Engineer: The target is a eukaryotic ribosomal protein L23, a component of the large subunit, and the binder is a nanobody.

Target sequence: MDKYRIVRHPLTTEHAMKKIEDHNTLVFVCDNRASKPQIKKAVKQLYNVDCIKVNTLIRTDGLKKAYVKLKSEDDALEVANAIGII

Starting nanobody: QVQLQESGGGLEQPGGSLRLSCATSGVLSNFHLVGWYRQAPGKQRELVATFVEGDSIMYADFVEGRFTISRDNAKNTVYLQMNGLRPEDTAVYYCHALTISGSRRRRDAYWGQGTQVTVSS

This is the structural model for those sequences.
């Protein structure tokens, strides 16, 4: 689907910012149909980061929140700065 | 070092239109990301629209089809056509570019100084 997007945008809430600092983790809003492997691939393509794991939950608005923990070679704070989250 | 210069901001009525321009000193095809962010007073900076390498485009959900990103590679300029403006679109709009060099993820981010967009009745 041409307009289908796996990762829609990063989150910038206070909780998401703490995940960056404390857990080397970026937080994104994703399509609810997106699988964890699809999210991992999309984040690599969009931001060129490698992740250890992806945890997801479904928000009340029907969209998926994804917690993307980065490999130790990547610094979530540096990535967040580069992509405009902070 | 890449320099980015925004223009085209201003005051507009709800439902109105503005076209933002971002002139870059770099070649547009060399950017991994190039596009627009905005920051309203008291809020975190957020994505509006960006080109991603390979001609893909990403829009934030709040755009809802009202804004269109485009580019002119010959002029190394990126545009944001903003239609159906709403008071909540009031913010400073920043041009952003990201280069990624090597397989080791060297990320160089560049930001313009911003252009103010104000939407009020």
């Amino acid at each position: 689907m041409d307009k289908y997007r796996i990762v829609r945008h990063p989150l910038t809430t206070e909780h998401a910012m703490k995940k960056i600092e404390d857990h080397n983790t970026l937080v994104f809003v994703c399509d609810n149909r997106a699988s964890k492997p699809q999210i991992k691939k999309a984040v690599k393509q969009l931001y060129n980061v490698d992740c250890i794991k992806v945890n997801t939950l479904i928000r009340t608005d029907g969209l998926k929140k994804a917690y993307v923990k980065l490999k130790s070679e990547d610094d979530a704070l540096e990535v967040a700065n580069a992509i405009g989250i902070i | 070092q890449v320099q980015l210069q925004e223009s085209g901001g201003g005051l507009e009525q709800p439902g109105g239109s503005l076209r933002l321009s971002c002139a870059t000193s770099g070649v547009l095809s060399n950017f991994h990301l190039v596009g627009w962010y905005r920051q309203a007073p008291g809020k975190q900076r957020e994505l509006v629209a960006t080109f991603v390498e390979g001609d893909s485009i990403m829009y934030a959900d709040f755009v809802e089809g009202r804004f269109t990103i485009s580019r002119d590679n010959a002029k190394n300029t990126v545009y944001l056509q903003m239609n159906g403006l709403r008071p909540e679109d009031t913010a400073v709009y920043y041009c952003h570019a990201l280069t990624i060099s090597g397989s080791r993820r060297r990320r160089d981010a560049y930001w313009g100084q911003g252009t103010q967009v104000t939407v009020s009745s």

Where is the site?

Analyst: With each chain numbered sequentially, it covers the target's helical stretch from Lys44 to Tyr47, the loop after it, and parts of both chain ends. Every structure and outcome here is a computed prediction, with no binding measurements behind it.

Engineer: The first round makes H96E, R105H and A109V, all in CDR3. What happens?

Analyst: Predicted binding is far weaker, and the nanobody has no reliable placement. Its His96 had hydrogen bonded to the backbone of target Ala82, with Ala109 resting against the same residue. Its Arg105 had formed salt bridges with target Asp50 and Asp74. Less positive charge may matter, but the edits can't be separated.

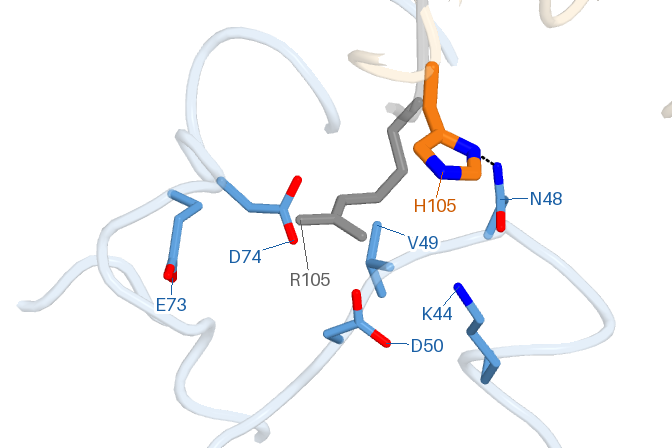
R105H is shown near target Lys44, Asp50 and Asp74, with the old side chain gray, the new one orange and target residues blue. Each close-up shows one of several predicted models, with close polar atoms joined by dashes; the text counts only contacts that most of the models share.

Engineer: What about H96R, L98I and R105Y?

Analyst: That set is computed to be highly unfavorable, again without a trustworthy pose. It alters His96 and Leu98, which both meet target Ala82, and removes the charge that paired with the target's aspartates.

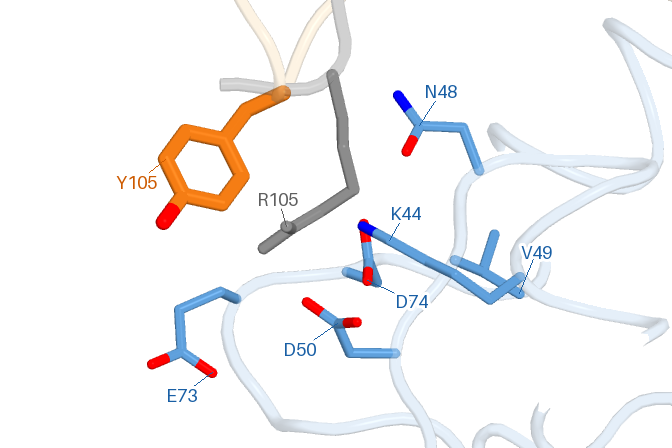
R105Y is overlaid on the earlier pose, near target Asp50 and Asp74.

Engineer: And L33I, I100A and R105Y?

Analyst: Predicted binding is much weaker, and the pose is uncertain. In CDR1, Leu33 had leaned on target Tyr47, while Ile100 in CDR3 lay against target Asn48. All the sets so far replace Arg105, which makes its charge a suspect without proving it. The starting nanobody remains the best design so far.

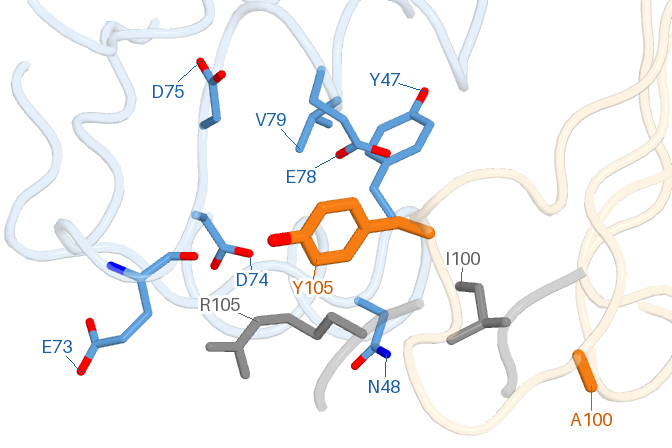
R105Y and I100A are overlaid on the earlier pose, near target Tyr47, Asn48 and Asp74.

Engineer: How does H32R in CDR1 fare with E53P and Y59R in CDR2?

Analyst: Predicted binding is stronger, and all three are carried forward. His32 hydrogen bonded to the backbone of target Gln45 and Leu46, whereas Arg32 reaches that of Lys44 and Gln45. Pro53 brushes target Gln45 and Leu46, where glutamate had no lasting contact. Arg59, like the tyrosine before it, only grazes the target's N-terminal region. No single edit can take the credit.

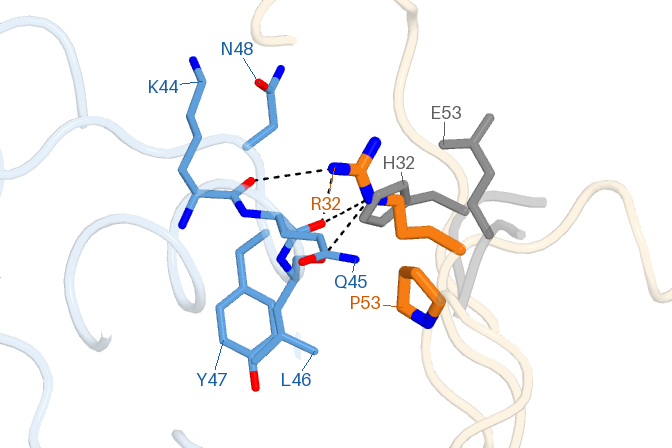
H32R and E53P are shown beside target Lys44, Gln45 and Leu46.

Engineer: Next come L33F, S56T and R104E.

Analyst: Predicted binding is about the same, so they aren't kept. Phe33 covers target Leu46 as well as Tyr47, and Thr56 in CDR2 hydrogen bonds to target Arg5. In CDR3, Glu104 gives up a faint contact with target Asn48, while the binder's Arg105 leaves target Glu73 and nears the like-charged Lys44. Gains and losses may cancel.

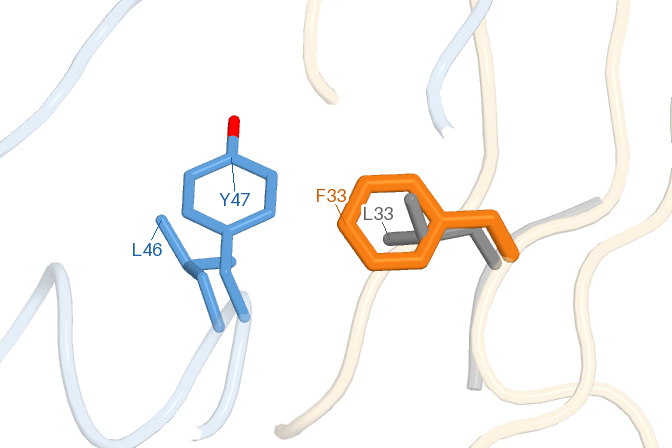
L33F is shown with target Leu46 and Tyr47.

Engineer: What does I57Q do alone, in CDR2?

Analyst: It is computed to be roughly neutral and is set aside. Ile57 skimmed target Asp2 and Arg5. Gln57 hydrogen bonds to Arg5 through its own backbone, which needs no particular side chain, and the binder's Arg105 loses contact with target Glu73.

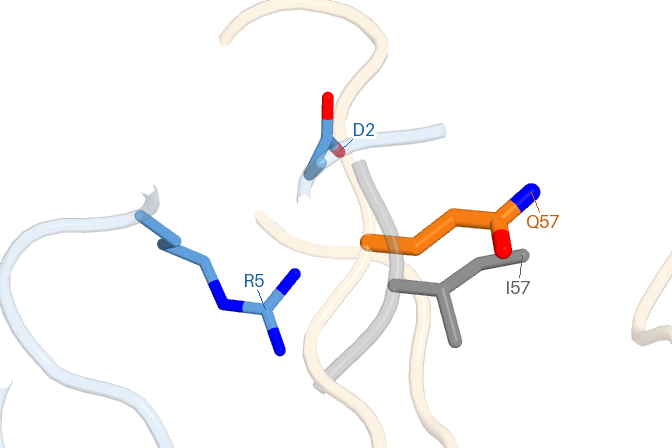
I57Q is shown near target Asp2 and Arg5.

Engineer: Then R32F, L33H and M58Y?

Analyst: Together they are computed to be unfavorable. Phe32 lies against target Asn48 but can't make arginine's side-chain hydrogen bonds. His33 trades contact with target Tyr47 for packing and a hydrogen bond at Leu46. In CDR2, Tyr58 keeps methionine's contact with target Leu46 but loses Arg5. Any of these exchanges could be costly.

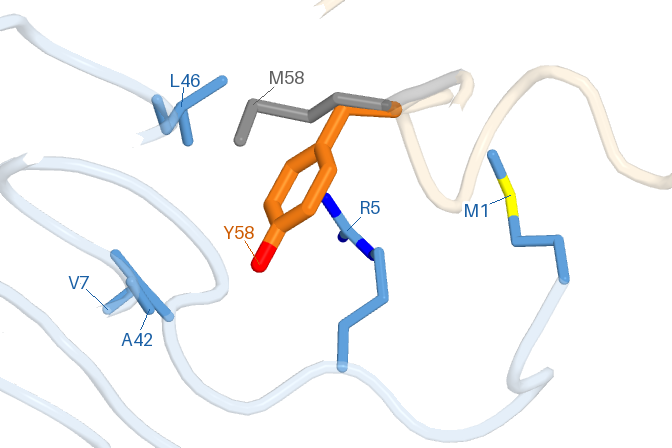
M58Y is shown near target Arg5 and Leu46, with the old binder overlaid on the new pose.

Engineer: How about G54D in CDR2, with R105K and R107Y in CDR3?

Analyst: Predicted binding is stronger, making this the best design so far. Lys105 forms salt bridges with target Asp50 and Asp74 and hydrogen bonds to the Asn48 backbone, despite the nearby Lys44. The arginine it replaces had been resting against target Glu73.

Tyr107 gives up arginine's salt bridges to target Asp74 and Glu78 and its bond to Asn48. It keeps the Tyr47 backbone bond and the contact with Val79 and Ala82, a nonpolar surface that plausibly suits a ring. Asp54 only brushes target Gln45, and the binder's Arg59 now pairs with target Asp2.

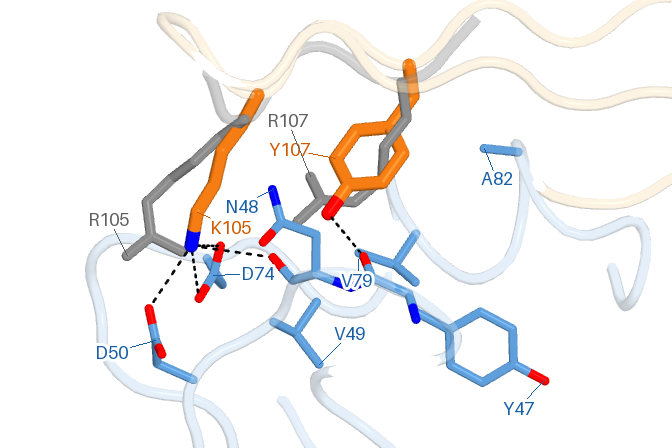
R107Y and R105K are shown among target Tyr47, Asp50, Asp74, Val79 and Ala82.

Engineer: What does R32H, a return to the starting residue, do?

Analyst: Predicted binding hardly changes, so arginine stays. Its hydrogen bond to the backbone of target Gln45 gives way to a histidine bond and packing at Leu46, and the binder's framework Tyr37 gains contact with target Ile83. It looks like an even exchange.

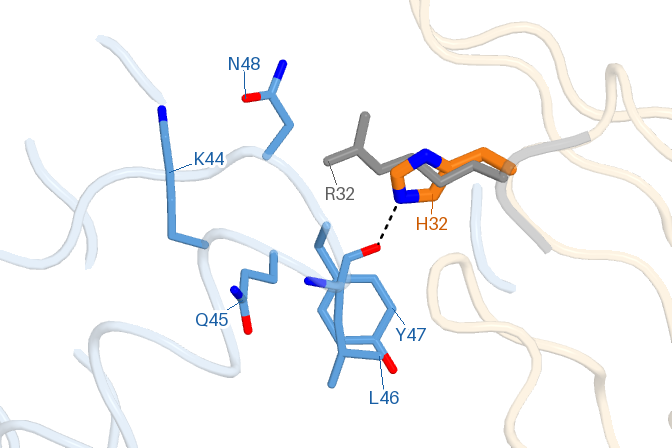
R32H is shown beside target Gln45 and Leu46.

Engineer: And V52W, I57E and I100Y?

Analyst: Predicted binding is far weaker, with no dependable pose. Val52 in CDR2 had sat against target Leu46, Ile100 against target Tyr47 and Asn48, and Ile57 only lightly against target Arg5. Large rings may not fit where the smaller side chains did, though the glutamate could also contribute.

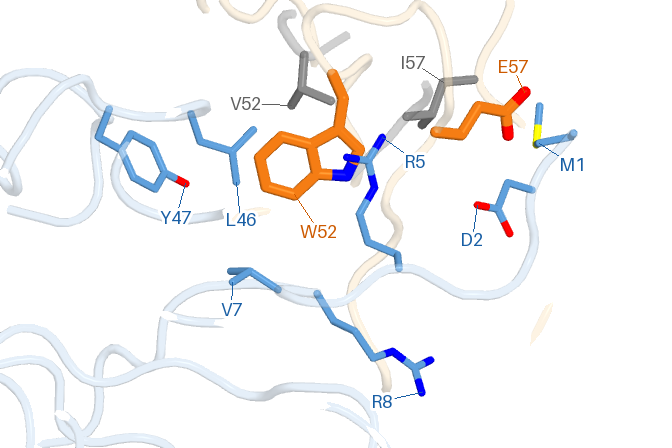
V52W and I57E are shown near target Asp2, Arg5 and Leu46.

Engineer: Does I57V make a difference?

Analyst: It is computed to be about neutral and isn't adopted. Both side chains just graze target Arg5. Together with the glutamine result, that suggests this side chain contributes little.

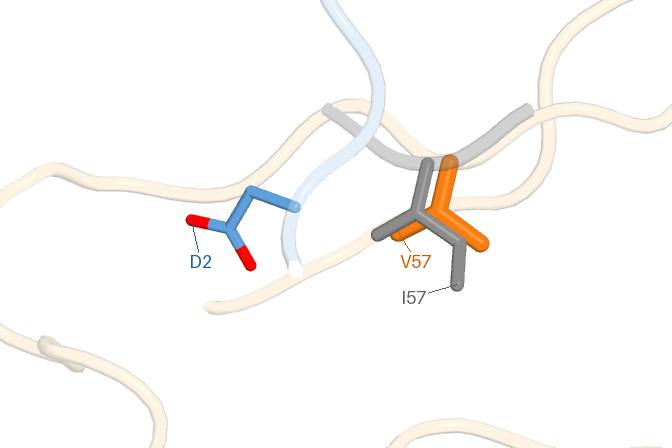
I57V is shown near target Asp2.

Engineer: The next round combines L33F and V34I in CDR1 with D55G in CDR2.

Analyst: The combination is computed to be favorable, and all three are kept. Phe33 again extends leucine's contact with target Tyr47 to include Leu46. Positions 34 and 55 have no steady target contact before or after, so any effect of theirs is probably indirect. The binder's Pro53 settles against target Leu46 and its Tyr37 against Ile83, while its Lys105 loses the Asn48 backbone bond. Fuller nonpolar packing may explain the gain, but L33F also appeared in a neutral set, so it can't be credited alone.

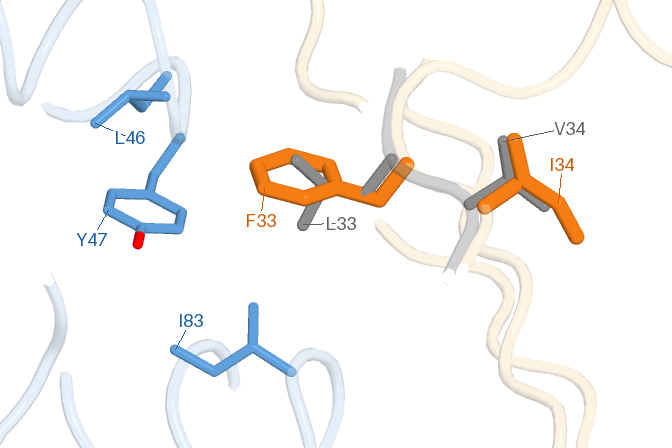
L33F and V34I are shown with target Leu46, Tyr47 and Ile83.

Engineer: What about reverting position 59 with R59Y?

Analyst: Predicted binding is weaker, so arginine stays. The salt bridge to target Asp2 disappears, and tyrosine manages only a glancing contact with target His9. Since this is a lone edit, that charge pair is the likely reason.

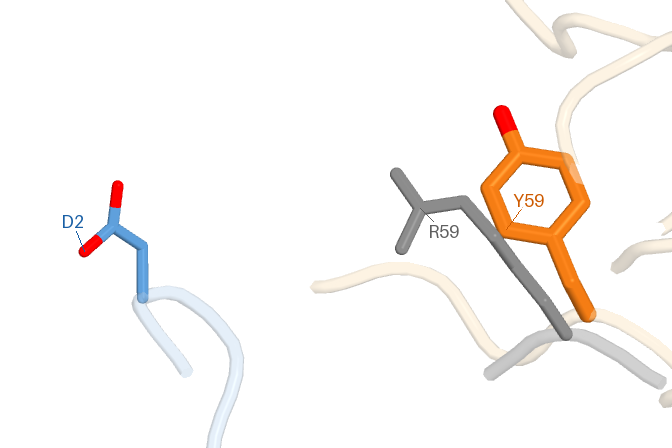
R59Y is shown near target Asp2.

Engineer: And R32H again, on the present design?

Analyst: This time predicted binding is stronger, and it becomes the best design so far. Arg32 hydrogen bonded to the backbone of target Gln45, while His32 has no lasting target contact, so the contacts don't explain the gain. The same edit was neutral before L33F, V34I and D55G, which suggests its effect depends on its surroundings.

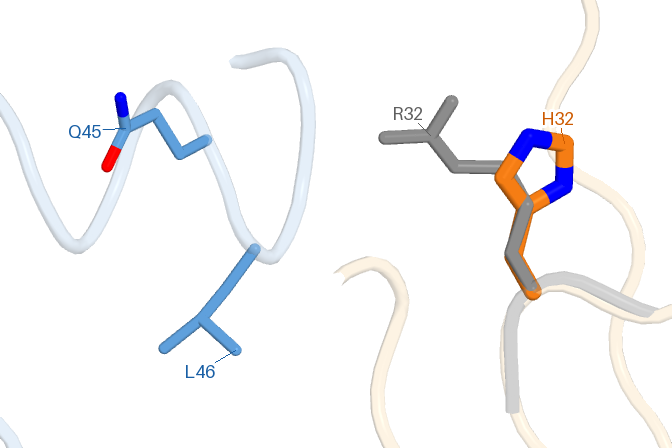
R32H is shown near target Gln45 and Leu46.

Engineer: How do P53I, M58L and L98I fare?

Analyst: They are computed to be strongly unfavorable. Ile53 loses proline's contact with target Leu46. Leu58 still meets that residue but exchanges target Arg8 and His9 for Arg5. Ile98 adds target Ile83 to Ala82, while the binder's Ile100 slips off target Tyr47. New hydrogen bonds from the binder's His32 and Ile57 evidently don't compensate. Even swaps among nonpolar residues can be costly, perhaps because shape matters.

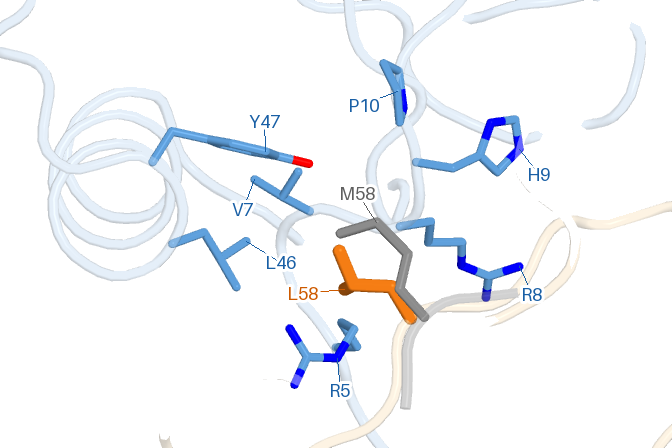
M58L is shown among target Arg5, Arg8, His9 and Leu46.

Engineer: What happens with F33Q?

Analyst: Predicted binding is much weaker. Glutamine hydrogen bonds to the backbone of target Leu46 but loses the ring's packing over Leu46 and Tyr47. Farther away, the binder's Tyr37 loses contact with target Gly84, and its framework Arg45 loses hydrogen bonds to the backbone of target Gly84 and Ile86. The nonpolar contact at position 33 seems to steady the wider interface.

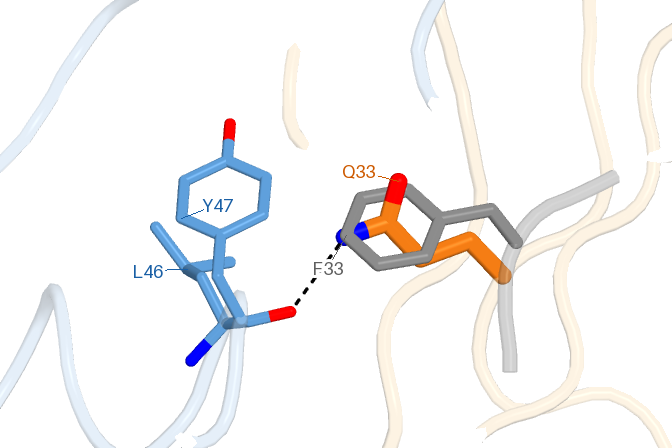
F33Q is shown with target Leu46 and Tyr47.

Engineer: And P53S?

Analyst: That edit is computed to be unfavorable. Serine loses the contact with target Leu46, although the binder's His32 gains a bond to that residue's backbone and its Met58 picks up target Arg5. Isoleucine lost the same contact, so proline's compact ring or its restraint on the loop may matter more than hydrophobicity alone.

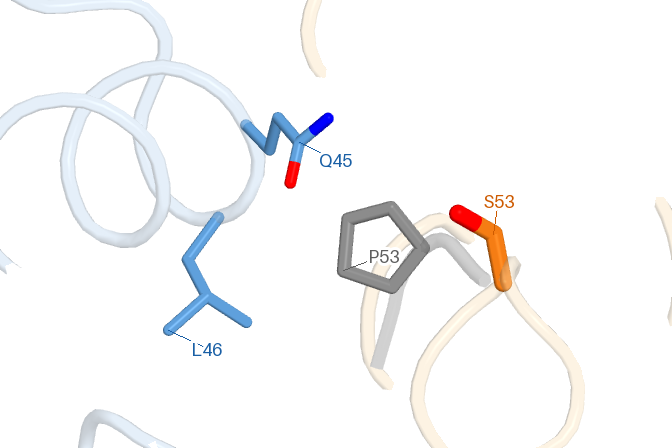
P53S is shown near target Gln45 and Leu46.

Engineer: What about S56E in CDR2, with G102D and Y107D in CDR3?

Analyst: Predicted binding is far weaker, and the pose shifts. Glu56 loses serine's hydrogen bond to target Arg5 and lies against target Tyr4, close to the like-charged Asp2. Asp102 loses glycine's backbone bond to target Asn48. Asp107 has none of tyrosine's contacts with target Tyr47, Glu78, Val79 and Ala82. The binder's Arg106 picks up target Glu78, but its Pro53 and Ile100 leave target Leu46 and Tyr47. Added negative charge near acidic target residues is a plausible cause.

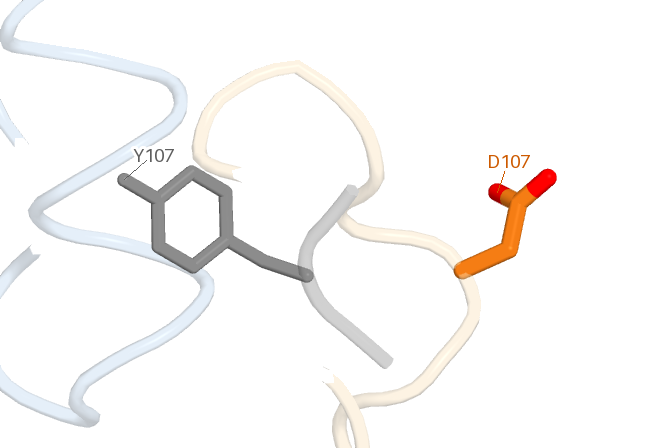
Y107D is shown with the old binder overlaid on the new pose, with no target residue close enough to draw.

Engineer: Which design is best overall?

Analyst: The one from the second R32H round. It carries L33F, V34I, E53P, G54D, D55G, Y59R, R105K and R107Y, with His32 restored. Its predicted binding is far stronger than the starting nanobody's, and its interface is modelled with confidence.

Final nanobody: QVQLQESGGGLEQPGGSLRLSCATSGVLSNFHFIGWYRQAPGKQRELVATFVPDGSIMRADFVEGRFTISRDNAKNTVYLQMNGLRPEDTAVYYCHALTISGSRKRYDAYWGQGTQVTVSS

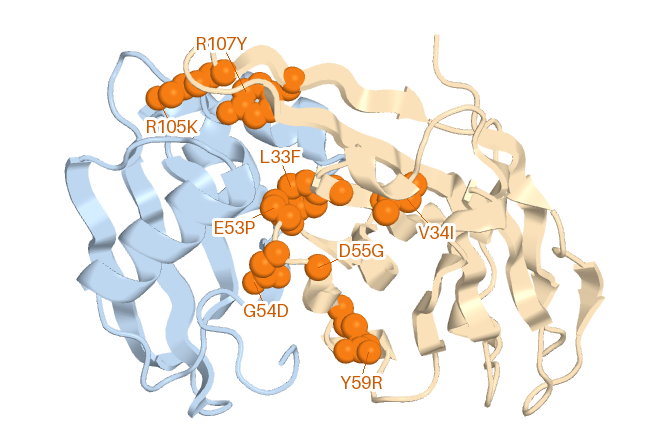
The whole final complex is shown with the target pale blue, the binder pale orange and side chains that differ from the start as orange spheres.

Engineer: So what does this target want from a binder?

Analyst: The predictions favor close nonpolar cover over target Leu46 and Tyr47, supplied by the binder's Phe33, Val52, Pro53, Met58 and Ile100. Single edits support the phenylalanine and proline most directly. The target's C-terminal helix and tail are met by the binder's His96, Leu98, Tyr107 and Ala109, along with framework Tyr37, Arg45 and Trp111, which mix packing with hydrogen bonds to the target backbone.

Around that core, the predictions favor complementary charges: binder Arg59 for target Asp2, Asp61 for target Arg8 and, less directly supported, Lys105 for target Asp50 and Asp74. Position 57 accepts glutamine or valine with little change, and position 32 depends on context.

They disfavor glutamine at 33, serine at 53 and tyrosine at 59. On the evidence of combined edits only, they also argue against large rings at 52 and 100, losing the charge at 105, and acidic side chains at 56, 102 and 107.